Interviewer: The target is a YdhG-like domain-containing protein from Nocardioides, and its site spans strands and loops rich in lysines and aromatic residues.

The target sequence is: MPKFDSIDDYLASLPDDQRAVVEQIERRVLAVAPDATRVIRYDMPTWQVDGSSLVHAAAWKKHVSLYPVPAAGDADLDRDLAPYAGAKGTLKFSYAEVDYDLIERAVRRLARTRT

The starting antibody Fv is: VH: EVQLVESGGGLVQPGGSLRLSCAASGFTFKDYAMNWVRQAPGKGLEWVGEIDDEDYDGTTHYAESVKGRFTISRDDSKNSLYLQMNSLKTEDTAVYYCAREVYADDYRPLFLLGFDPWGQGTTVTVSS VL: DIVMTQTPLSLSVTPGQPASISCKSSQSLVNEYGFTGLNWVLQKPGQSPQRLIYEVSNRASGVPDRFSGSGSGTDFTLKISRVEAEDVGVYYCMQSFEGTTFGQGTKLEIK

A model of the two together, with the target as the first chain:
């Protein structure tokens, strides 16, 4: 059985503090892509534009992650993301360090560099 | 040297239980998802299940044939992977291997690129 | 569930001759990022399995260049250009697109 049928089911499964973080991330994603469709892929919230994934996000016990890391080529963004860029193409924020403005900048880069 | 060593195999009756261990060395164990794969006598390889690394909260996934009977766990402080097998059936007779996931080199962390290394295997025999 | 079908299931080859193994998946193994989740594993007699080829055509470390992989979508091929005695064993294709599934294996023997 799939773990979650929808983003709403995923959010309902989270503790209140983690749910609030993912809801804020969603608000920033929809600010960039207001027509994005809300789906589950890889057992995590996914926002799709024109049938392909723009970004995935998931809350874990100690951190929240976004997938994928935006393509390099914006020097200011690349520098600001560097502390949060993990191995294997992830952005990883401890809950104390979540920066929603930085996340929105990352999502804008992802949207602009889509092919 | 990266090594995986399984132990805990043996003879057990149907309906019984057994716990396998896999000792890891030579790499940062907590950073890797780990898998169990089995091979019945004279048969091919069959994936049993996986447990994700710490960054994915140790989330587990299982083959349908073992779901509800087998439990994968890990203890990152001991560099150890475990397989708890309950309600064993004769069909569970196999050599059991632990295996380390290989990741994409860049921005494709959501997909398995095979296993390296594999352990030497430990034999489980379920027989009356 | 994705079914992986290998042909042939057994292969007997004269040393120095080529060998070819086919693997077909019940659905495309290409994800939305262009990654193809198809790998090859070799199990030599009396040994544990070992990684041979990953993502269709990439040789694992230490694998001789006489081994090559090809294919796309649902149809994949492993080739050995000149079979040697140390190549005996069972070859498995393995999908890593959705969960993990192995083909039935192809036993390679020397004639």
């Amino acid at each position: 059985m799939p773990k979650f049928d929808s983003i709403d089911d995923y959010l309902a499964s989270l503790p209140d503090d983690q749910r609030a973080v993912v809801e804020q991330i969603e608000r920033r994603v929809l600010a960039v892509a207001p027509d994005a469709t809300r789906v589950i892929r890889y057992d995590m919230p996914t926002w799709q534009v024109d049938g392909s994934s723009l970004v995935h996000a998931a809350a874990w016990k100690k951190h929240v992650s976004l997938y994928p890391v935006p393509a390099a080529g914006d020097a200011d963004l690349d520098r600001d993301l560097a502390p949060y860029a993990g191995a294997k193409g992830t952005l990883k924020f401890s809950y104390a360090e979540v920066d929603y403005d930085l996340i929105e900048r990352a999502v804008r880069r992802l949207a602009r560099t889509r092919t | 040297e990266v090594q995986l060593v399984e132990s805990g195999g043996g003879l057990v009756q149907p309906g019984g239980s057994l716990r396998l261990s896999c000792a890891a060395s030579g790499f940062t164990f907590k950073d890797y998802a780990m898998n169990w794969v089995r091979q019945a006598p004279g048969k091919g390889l069959e994936w049993v299940g996986e447990i994700d690394d710490e960054d994915y909260d140790g989330t587990t996934h299982y083959a349908e044939s073992v779901k509800g009977r087998f439990t994968i766990s890990r203890d990152d402080s001991k560099n150890s992977l475990y397989l708890q097998m309950n309600s064993l059936k004769t069909e569970d007779t196999a050599v059991y291997y632990c295996a380390r996931e290989v990741y994409a080199d860049d921005y494709r962390p959501l997909f398995l690129l095979g296993f390296d290394p594999w352990g030497q295997g430990t034999t489980v025999t379920v027989s009356s | 569930d994705i079914v992986m079908t290998q042909t042939p299931l057994s292969l007997s080859v004269t040393p120095g001759q080529p060998a070819s193994i086919s693997c077909k998946s019940s659905q495309s193994l290409v994800n939305e990022y262009g990654f193809t989740g198809l790998n090859w594993v070799l199990q030599k007699p009396g040994q544990s399995p070992q990684r041979l080829i990953y993502e269709v055509s990439n040789r694992a470390s230490g694998v001789p260049d006489r081994f090559s992989g090809s294919g796309s979508g649902t149809d994949f091929t492993l080739k050995i250009s000149r079979v040697e005695a140390e190549d005996v064993g069972v070859y498995y294709c393995m999908q890593s697109f959705e969960g993990t599934t192995f083909g039935q294996g192809t036993k390679l023997e020397i004639k």

How are variants judged?

Designer: Each is compared with the template, the best design so far. All structures and binding effects are computed, not measured. Numbering runs sequentially along each chain, and residues without a chain label are the target's.

Interviewer: Heavy-chain E54 grazes K62, and heavy-chain Y107 grazes P68, K88 and G89. Is heavy-chain E54I+Y107R better, worse or the same as the template?

Designer: Worse, by prediction. No reliable pose emerges to explain why or separate the changes.

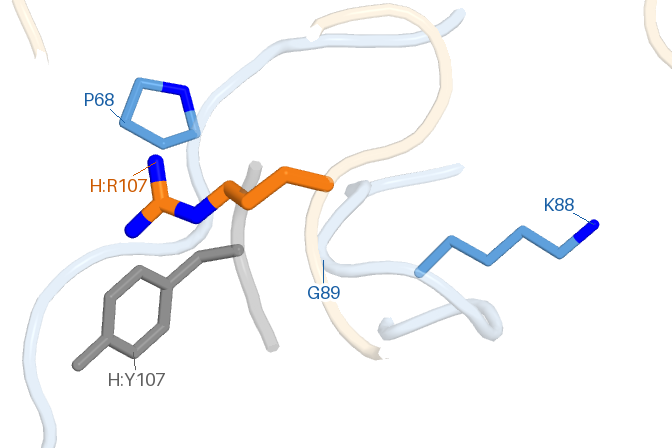
Heavy-chain Y107R is shown near P68, K88 and G89, with the old side chain gray, the new orange and target residues blue. The close-ups each come from a single predicted structure, whose polar contacts are dashed; the description keeps to bonds found in a majority of the models.

Interviewer: Heavy-chain D53Q+Y107E replaces that same peripheral tyrosine and an aspartate salt-bridged to K88. Would it disrupt binding?

Designer: Yes, predicted binding is severely disrupted. The pose is uncertain, but losing the charge pair may contribute.

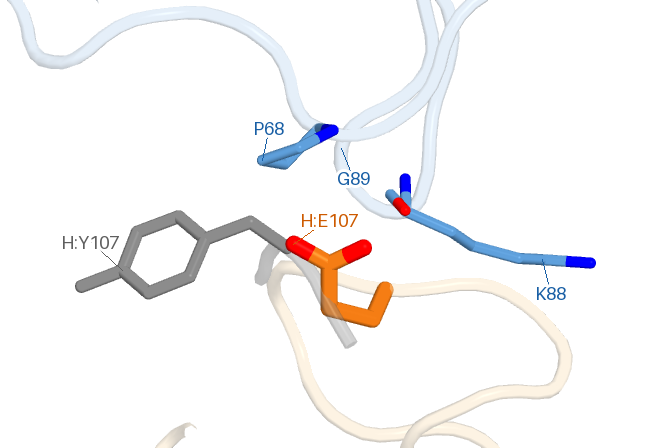
Heavy-chain Y107E is laid onto the template's pose beside P68, K88 and G89.

Interviewer: Heavy-chain Y56 rests against W60 and Y67. Hypothetically, would heavy-chain Y56A make binding worse or better?

Designer: Worse, as modelled. Alanine still meets W60 but seems too short to reach Y67.

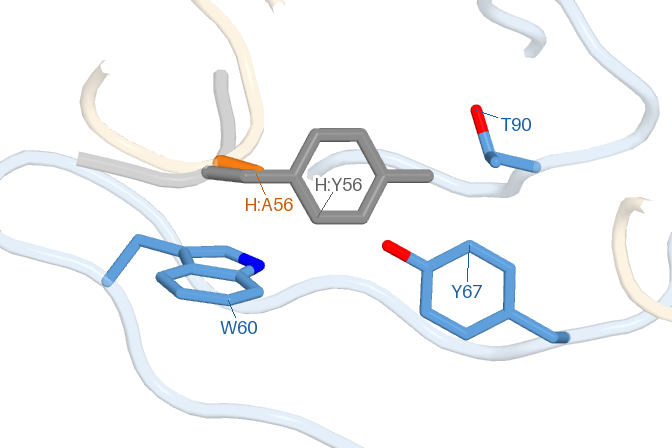
Heavy-chain Y56A appears with W60, Y67 and T90.

Interviewer: Heavy-chain Y103 lies against K88. Does heavy-chain Y103A leave affinity intact?

Designer: No, predicted affinity drops. Alanine loses that contact. Heavy-chain Y107 gains packing with P68 and a backbone hydrogen bond to K88, apparently without compensating.

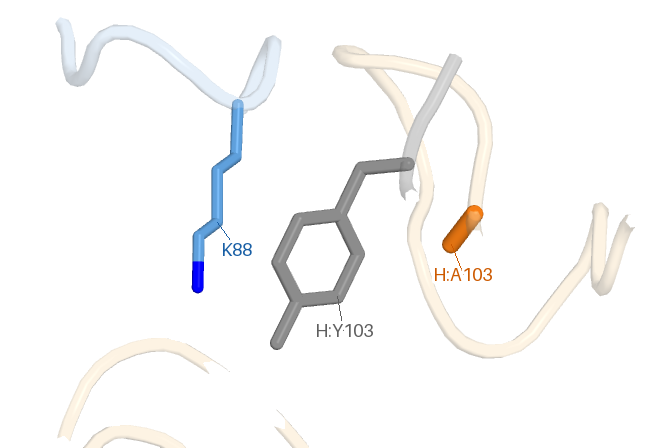
Heavy-chain Y103A appears with K88.

Interviewer: Heavy-chain Y107V replaces the tyrosine skimming P68, K88 and G89. Does it compromise binding?

Designer: No, it is predicted to match the template. Valine brushes K88 and G89, suggesting the ring is dispensable.

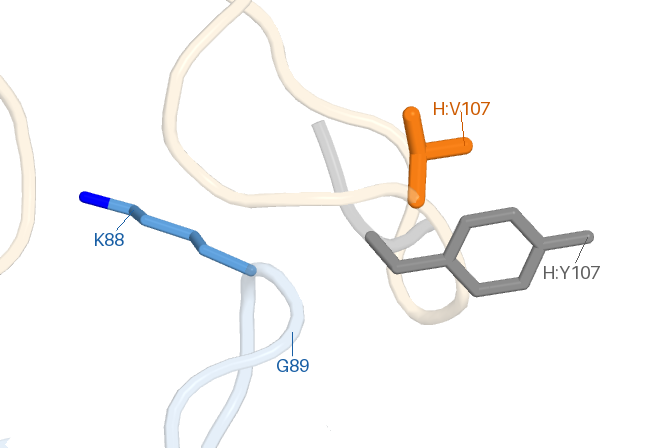
Heavy-chain Y107V is shown beside K88 and G89.

Interviewer: Heavy-chain P109 nestles against Y67 and K88. Estimate whether heavy-chain P109Q improves, impairs or maintains binding.

Designer: It likely impairs it, with no dependable pose predicted. Proline's compact ring may both fit this surface and hold the loop in shape.

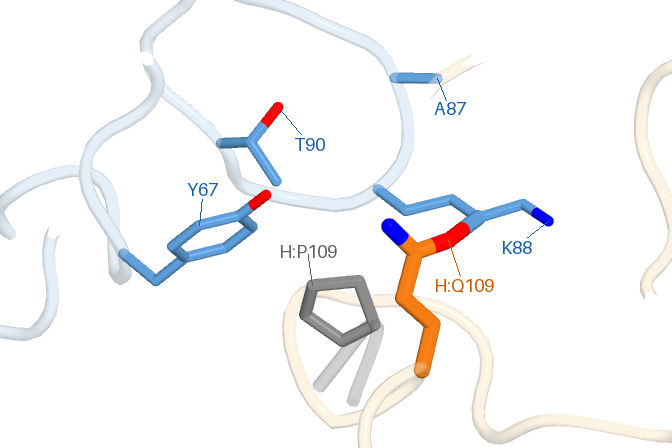
Heavy-chain P109Q appears with Y67, A87, K88 and T90.

Interviewer: Heavy-chain Y56W+D106M replaces the tyrosine on W60 and Y67 and an aspartate grazing G89. Is it better, worse or the same?

Designer: About the same, by prediction. Tryptophan keeps both partners and adds M44, while methionine brushes K88 and G89. Heavy-chain Y107 replaces heavy-chain P109 against Y67, and heavy-chain D55 loses its K92 packing, so gains and losses may cancel.

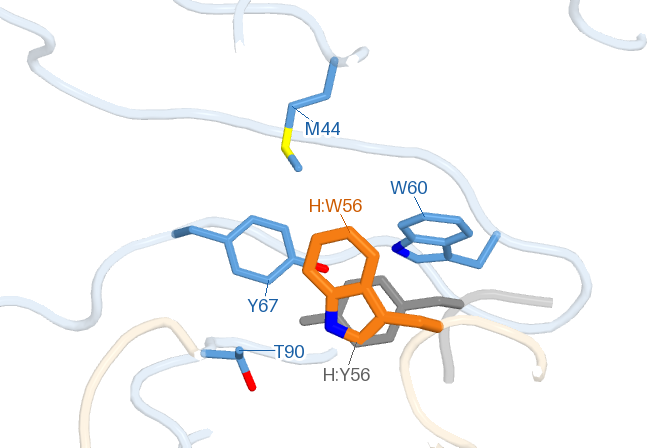
Heavy-chain Y56W is shown among M44, W60, Y67 and T90.

Interviewer: Would heavy-chain Y103D, replacing the ring against K88, disrupt binding?

Designer: Yes, modelled binding weakens. Aspartate makes no lasting contact and the pose shifts: light-chain E32 gains a salt bridge to R41, while heavy-chain D55 loses its K92 packing. Reaching K88 from here probably matters more than complementing its charge.

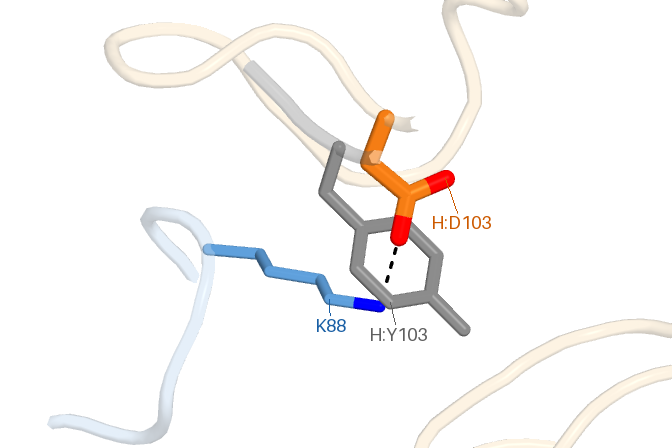
Heavy-chain Y103D appears with K88.

Interviewer: Heavy-chain D55 sits against H63 and K92, with a backbone hydrogen bond to the first and a salt bridge to the second. Would heavy-chain D55A make binding worse or better?

Designer: Far worse, as computed, with no settled pose. Alanine cannot pair with K92's charge, which suggests that bridge is an anchor.

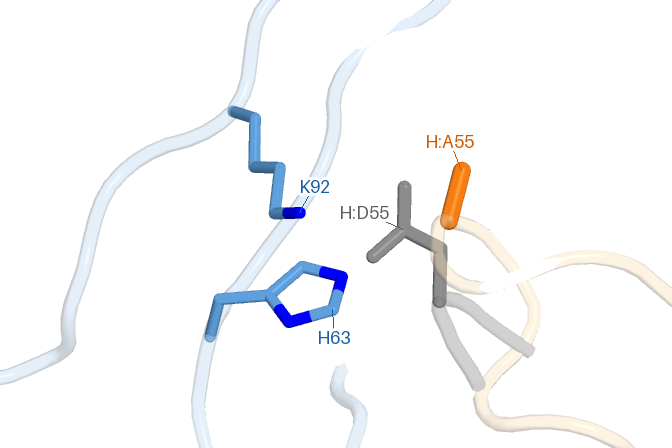
Heavy-chain D55A is shown beside H63 and K92.

Interviewer: Heavy-chain D55I+Y56P changes the residues contacting H63, K92, W60 and Y67. Does it leave affinity intact?

Designer: No, predicted affinity drops sharply, and the pose is unresolved. The lost charge, the lost aromatic ring or proline's backbone constraint could each contribute.

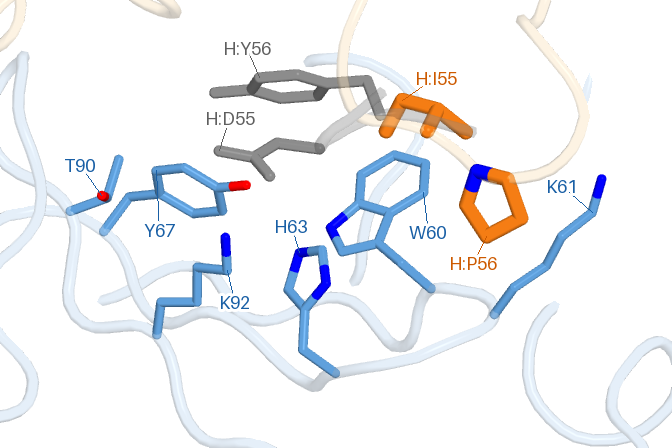
Heavy-chain D55I+Y56P is laid onto the template's pose near W60, H63, Y67 and K92.

Interviewer: Heavy-chain D57 leans on W60 and K61 and hydrogen-bonds to K61's backbone. Light-chain E32 hydrogen-bonds to Y42 and S53. Does heavy-chain D57N + light-chain E32D compromise binding?

Designer: Yes, greatly, in the prediction, and no trustworthy pose remains. Both changes look conservative, but either the lost charge or the shorter reach might upset precise polar contacts.

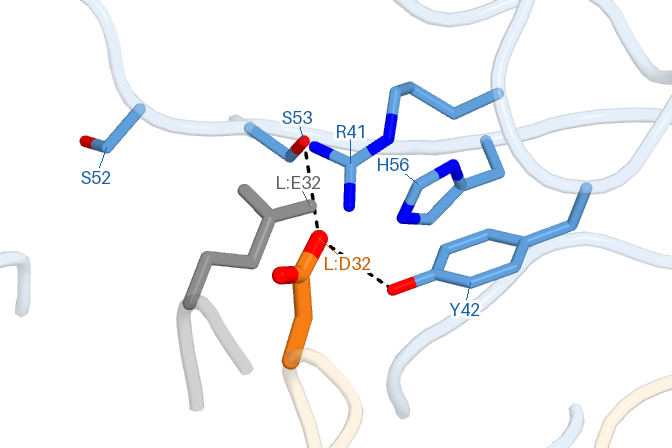
Light-chain E32D appears with R41, Y42, S53 and H56.

Interviewer: Heavy-chain Y103M+Y107N replaces the tyrosine against K88 and the one skimming P68, K88 and G89. Do you estimate that it improves, impairs or maintains binding?

Designer: It is expected to maintain it. Methionine keeps the K88 contact, and asparagine grazes P68 and V69. Heavy-chain P109 gains P68, and light-chain E32 salt-bridges to R41. A long nonpolar side chain seems sufficient against lysine's hydrocarbon stem.

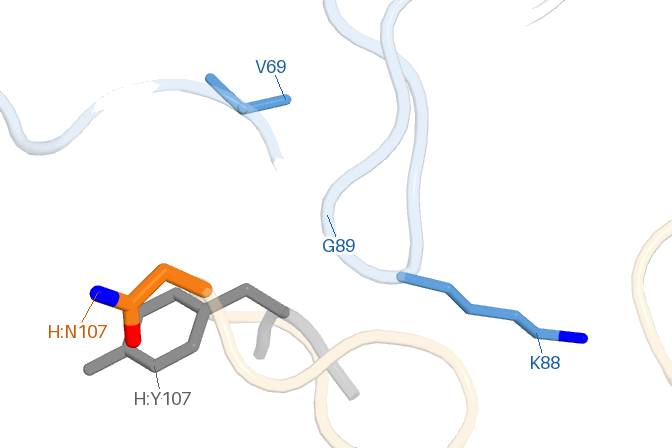
Heavy-chain Y107N is shown near V69, K88 and G89.

Interviewer: Heavy-chain L110 contacts Y42. Is heavy-chain L110F better, worse or the same?

Designer: Better, by prediction, so it becomes the template. Phenylalanine keeps Y42 and adds H56 and Y67. Its broad ring probably fills this aromatic patch more fully, outweighing the lost packing of heavy-chain D55 with K92 and heavy-chain Y103 with K88.

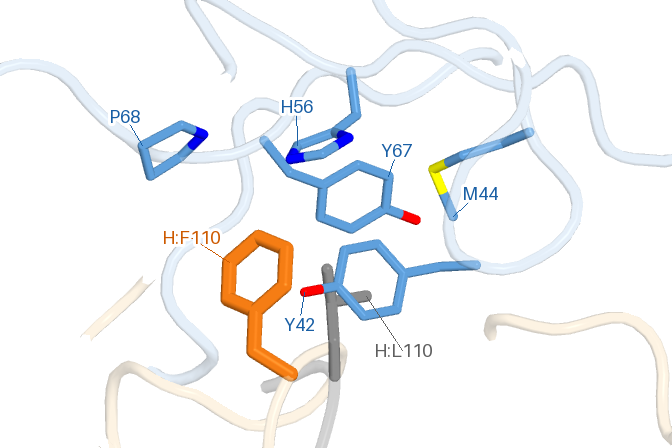
Heavy-chain L110F is shown among Y42, M44, H56, Y67 and P68.

Interviewer: Heavy-chain D57R reverses the charge of the residue against W60 and K61. Would it disrupt binding?

Designer: Yes, predicted binding suffers badly. The pose shifts and arginine hydrogen-bonds to Q18. Contacts form with K3 and M44, but the K88 and K92 salt bridges and the H63 hydrogen bond vanish. Arginine's bulk, or repulsion from K61, may be responsible.

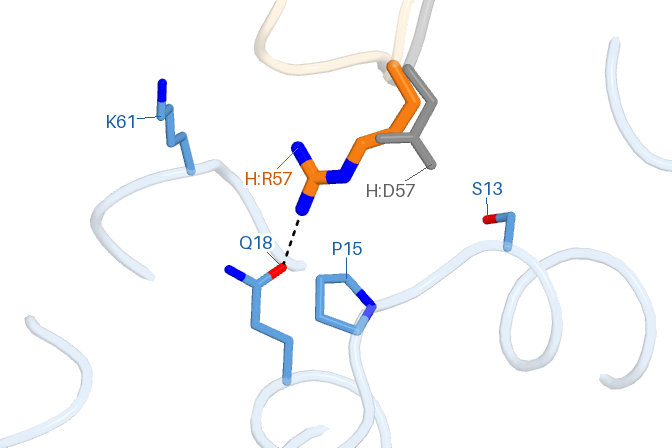
Heavy-chain D57R appears with S13, P15, Q18 and K61, with the old binder laid onto the new pose.

Interviewer: Heavy-chain D52 has no stable target contact, while heavy-chain Y56 meets W60 and Y67. Hypothetically, would heavy-chain D52N+Y56E make binding worse or better?

Designer: Better, as modelled, and both changes join the template. Asparagine makes no stable contact either, while glutamate rests on W60 and hydrogen-bonds to Y67. Packing with K92 and K88 returns, and heavy-chain P109 gains P68. A hydrogen bond can apparently replace ring packing at Y67, though neither change can be credited alone.

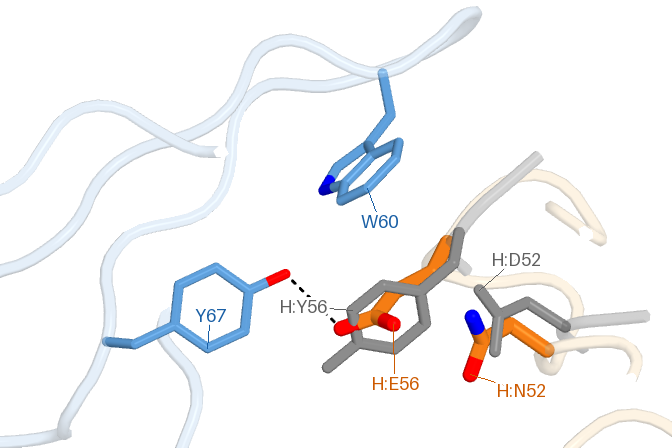
Heavy-chain D52N+Y56E is shown with W60 and Y67.

Interviewer: Heavy-chain D53 salt-bridges to K88, which heavy-chain R108 only brushes. Does heavy-chain D53Q+R108W leave affinity intact?

Designer: No, computed affinity falls steeply. Tryptophan settles against Y67 and P68, and heavy-chain D31 and heavy-chain Y32 pick up A87 and K88, respectively, but glutamine holds no contact. Both variants containing this glutamine fare far worse, which implicates the lost salt bridge without isolating it.

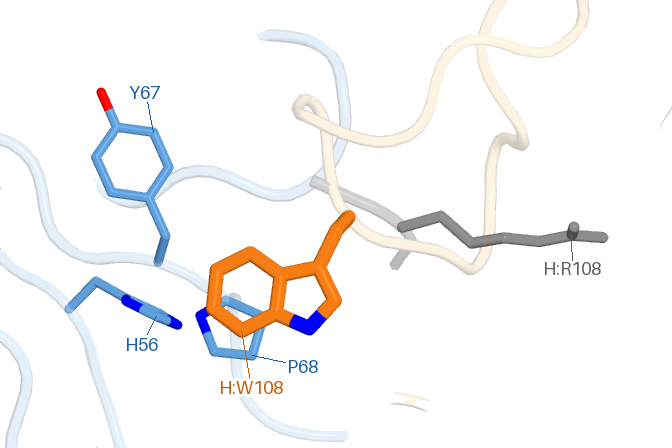
Heavy-chain R108W appears beside H56, Y67 and P68.

Interviewer: Heavy-chain F111A+L112I changes two residues without persistent target contacts. Does it compromise binding?

Designer: No, it is a predicted improvement, and both changes are kept. Neither new residue engages the target, but heavy-chain H61 gains a hydrogen bond to D43, and light-chain E32 now nestles against Y42 and S53. The effect is presumably indirect, perhaps through how the loop sits.

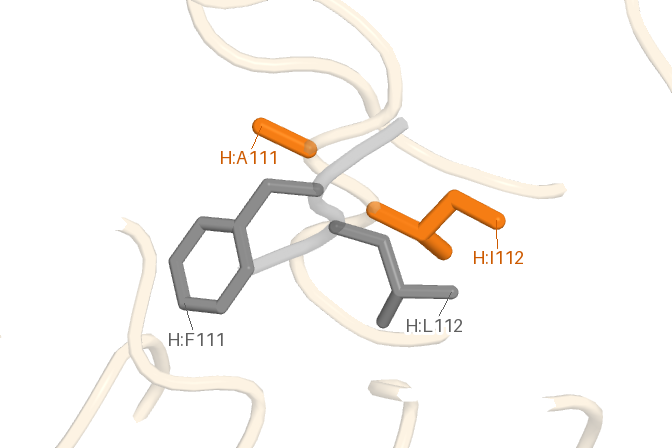
Heavy-chain F111A+L112I is shown with no target residue close enough to draw.

Interviewer: Which design is best overall?

Designer: The one carrying heavy-chain D52N+Y56E+L110F+F111A+L112I. It is predicted to bind far better than the starting design, with a confidently modelled interface.

Its sequence is: VH: EVQLVESGGGLVQPGGSLRLSCAASGFTFKDYAMNWVRQAPGKGLEWVGEINDEDEDGTTHYAESVKGRFTISRDDSKNSLYLQMNSLKTEDTAVYYCAREVYADDYRPFAILGFDPWGQGTTVTVSS VL: DIVMTQTPLSLSVTPGQPASISCKSSQSLVNEYGFTGLNWVLQKPGQSPQRLIYEVSNRASGVPDRFSGSGSGTDFTLKISRVEAEDVGVYYCMQSFEGTTFGQGTKLEIK

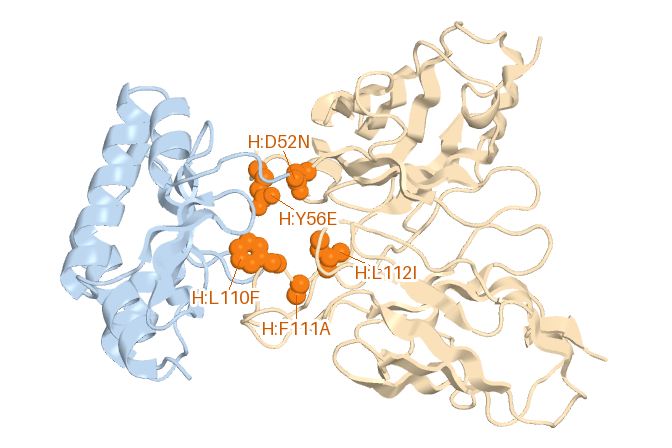
The final complex shows the target in pale blue and the binder in pale orange, with changed side chains as orange spheres.

Interviewer: What does this target want from a binder?

Designer: The predictions favor acidic residues facing its lysines: heavy-chain D53 at K88, heavy-chain D55 at K92 and H63, and heavy-chain D57 at K61 and W60. Heavy-chain position 56 seems to need enough reach to engage both W60 and Y67, through a ring or a glutamate.

At the aromatic patch, they favor phenylalanine at heavy-chain position 110 beside heavy-chain P109. Light-chain E32 adds polar contacts with R41, Y42 and S53, and light-chain Y33 meets H56 and P68. Heavy-chain position 103 suits tyrosine or methionine against K88, while heavy-chain position 107 tolerates smaller neutral residues. Positions without direct contacts are also worth varying.

The predictions argue against removing or reversing those acidic charges, replacing the proline, or putting short side chains at heavy-chain positions 56 and 103. Extra packing elsewhere appears unlikely to repay the loss of an anchoring salt bridge.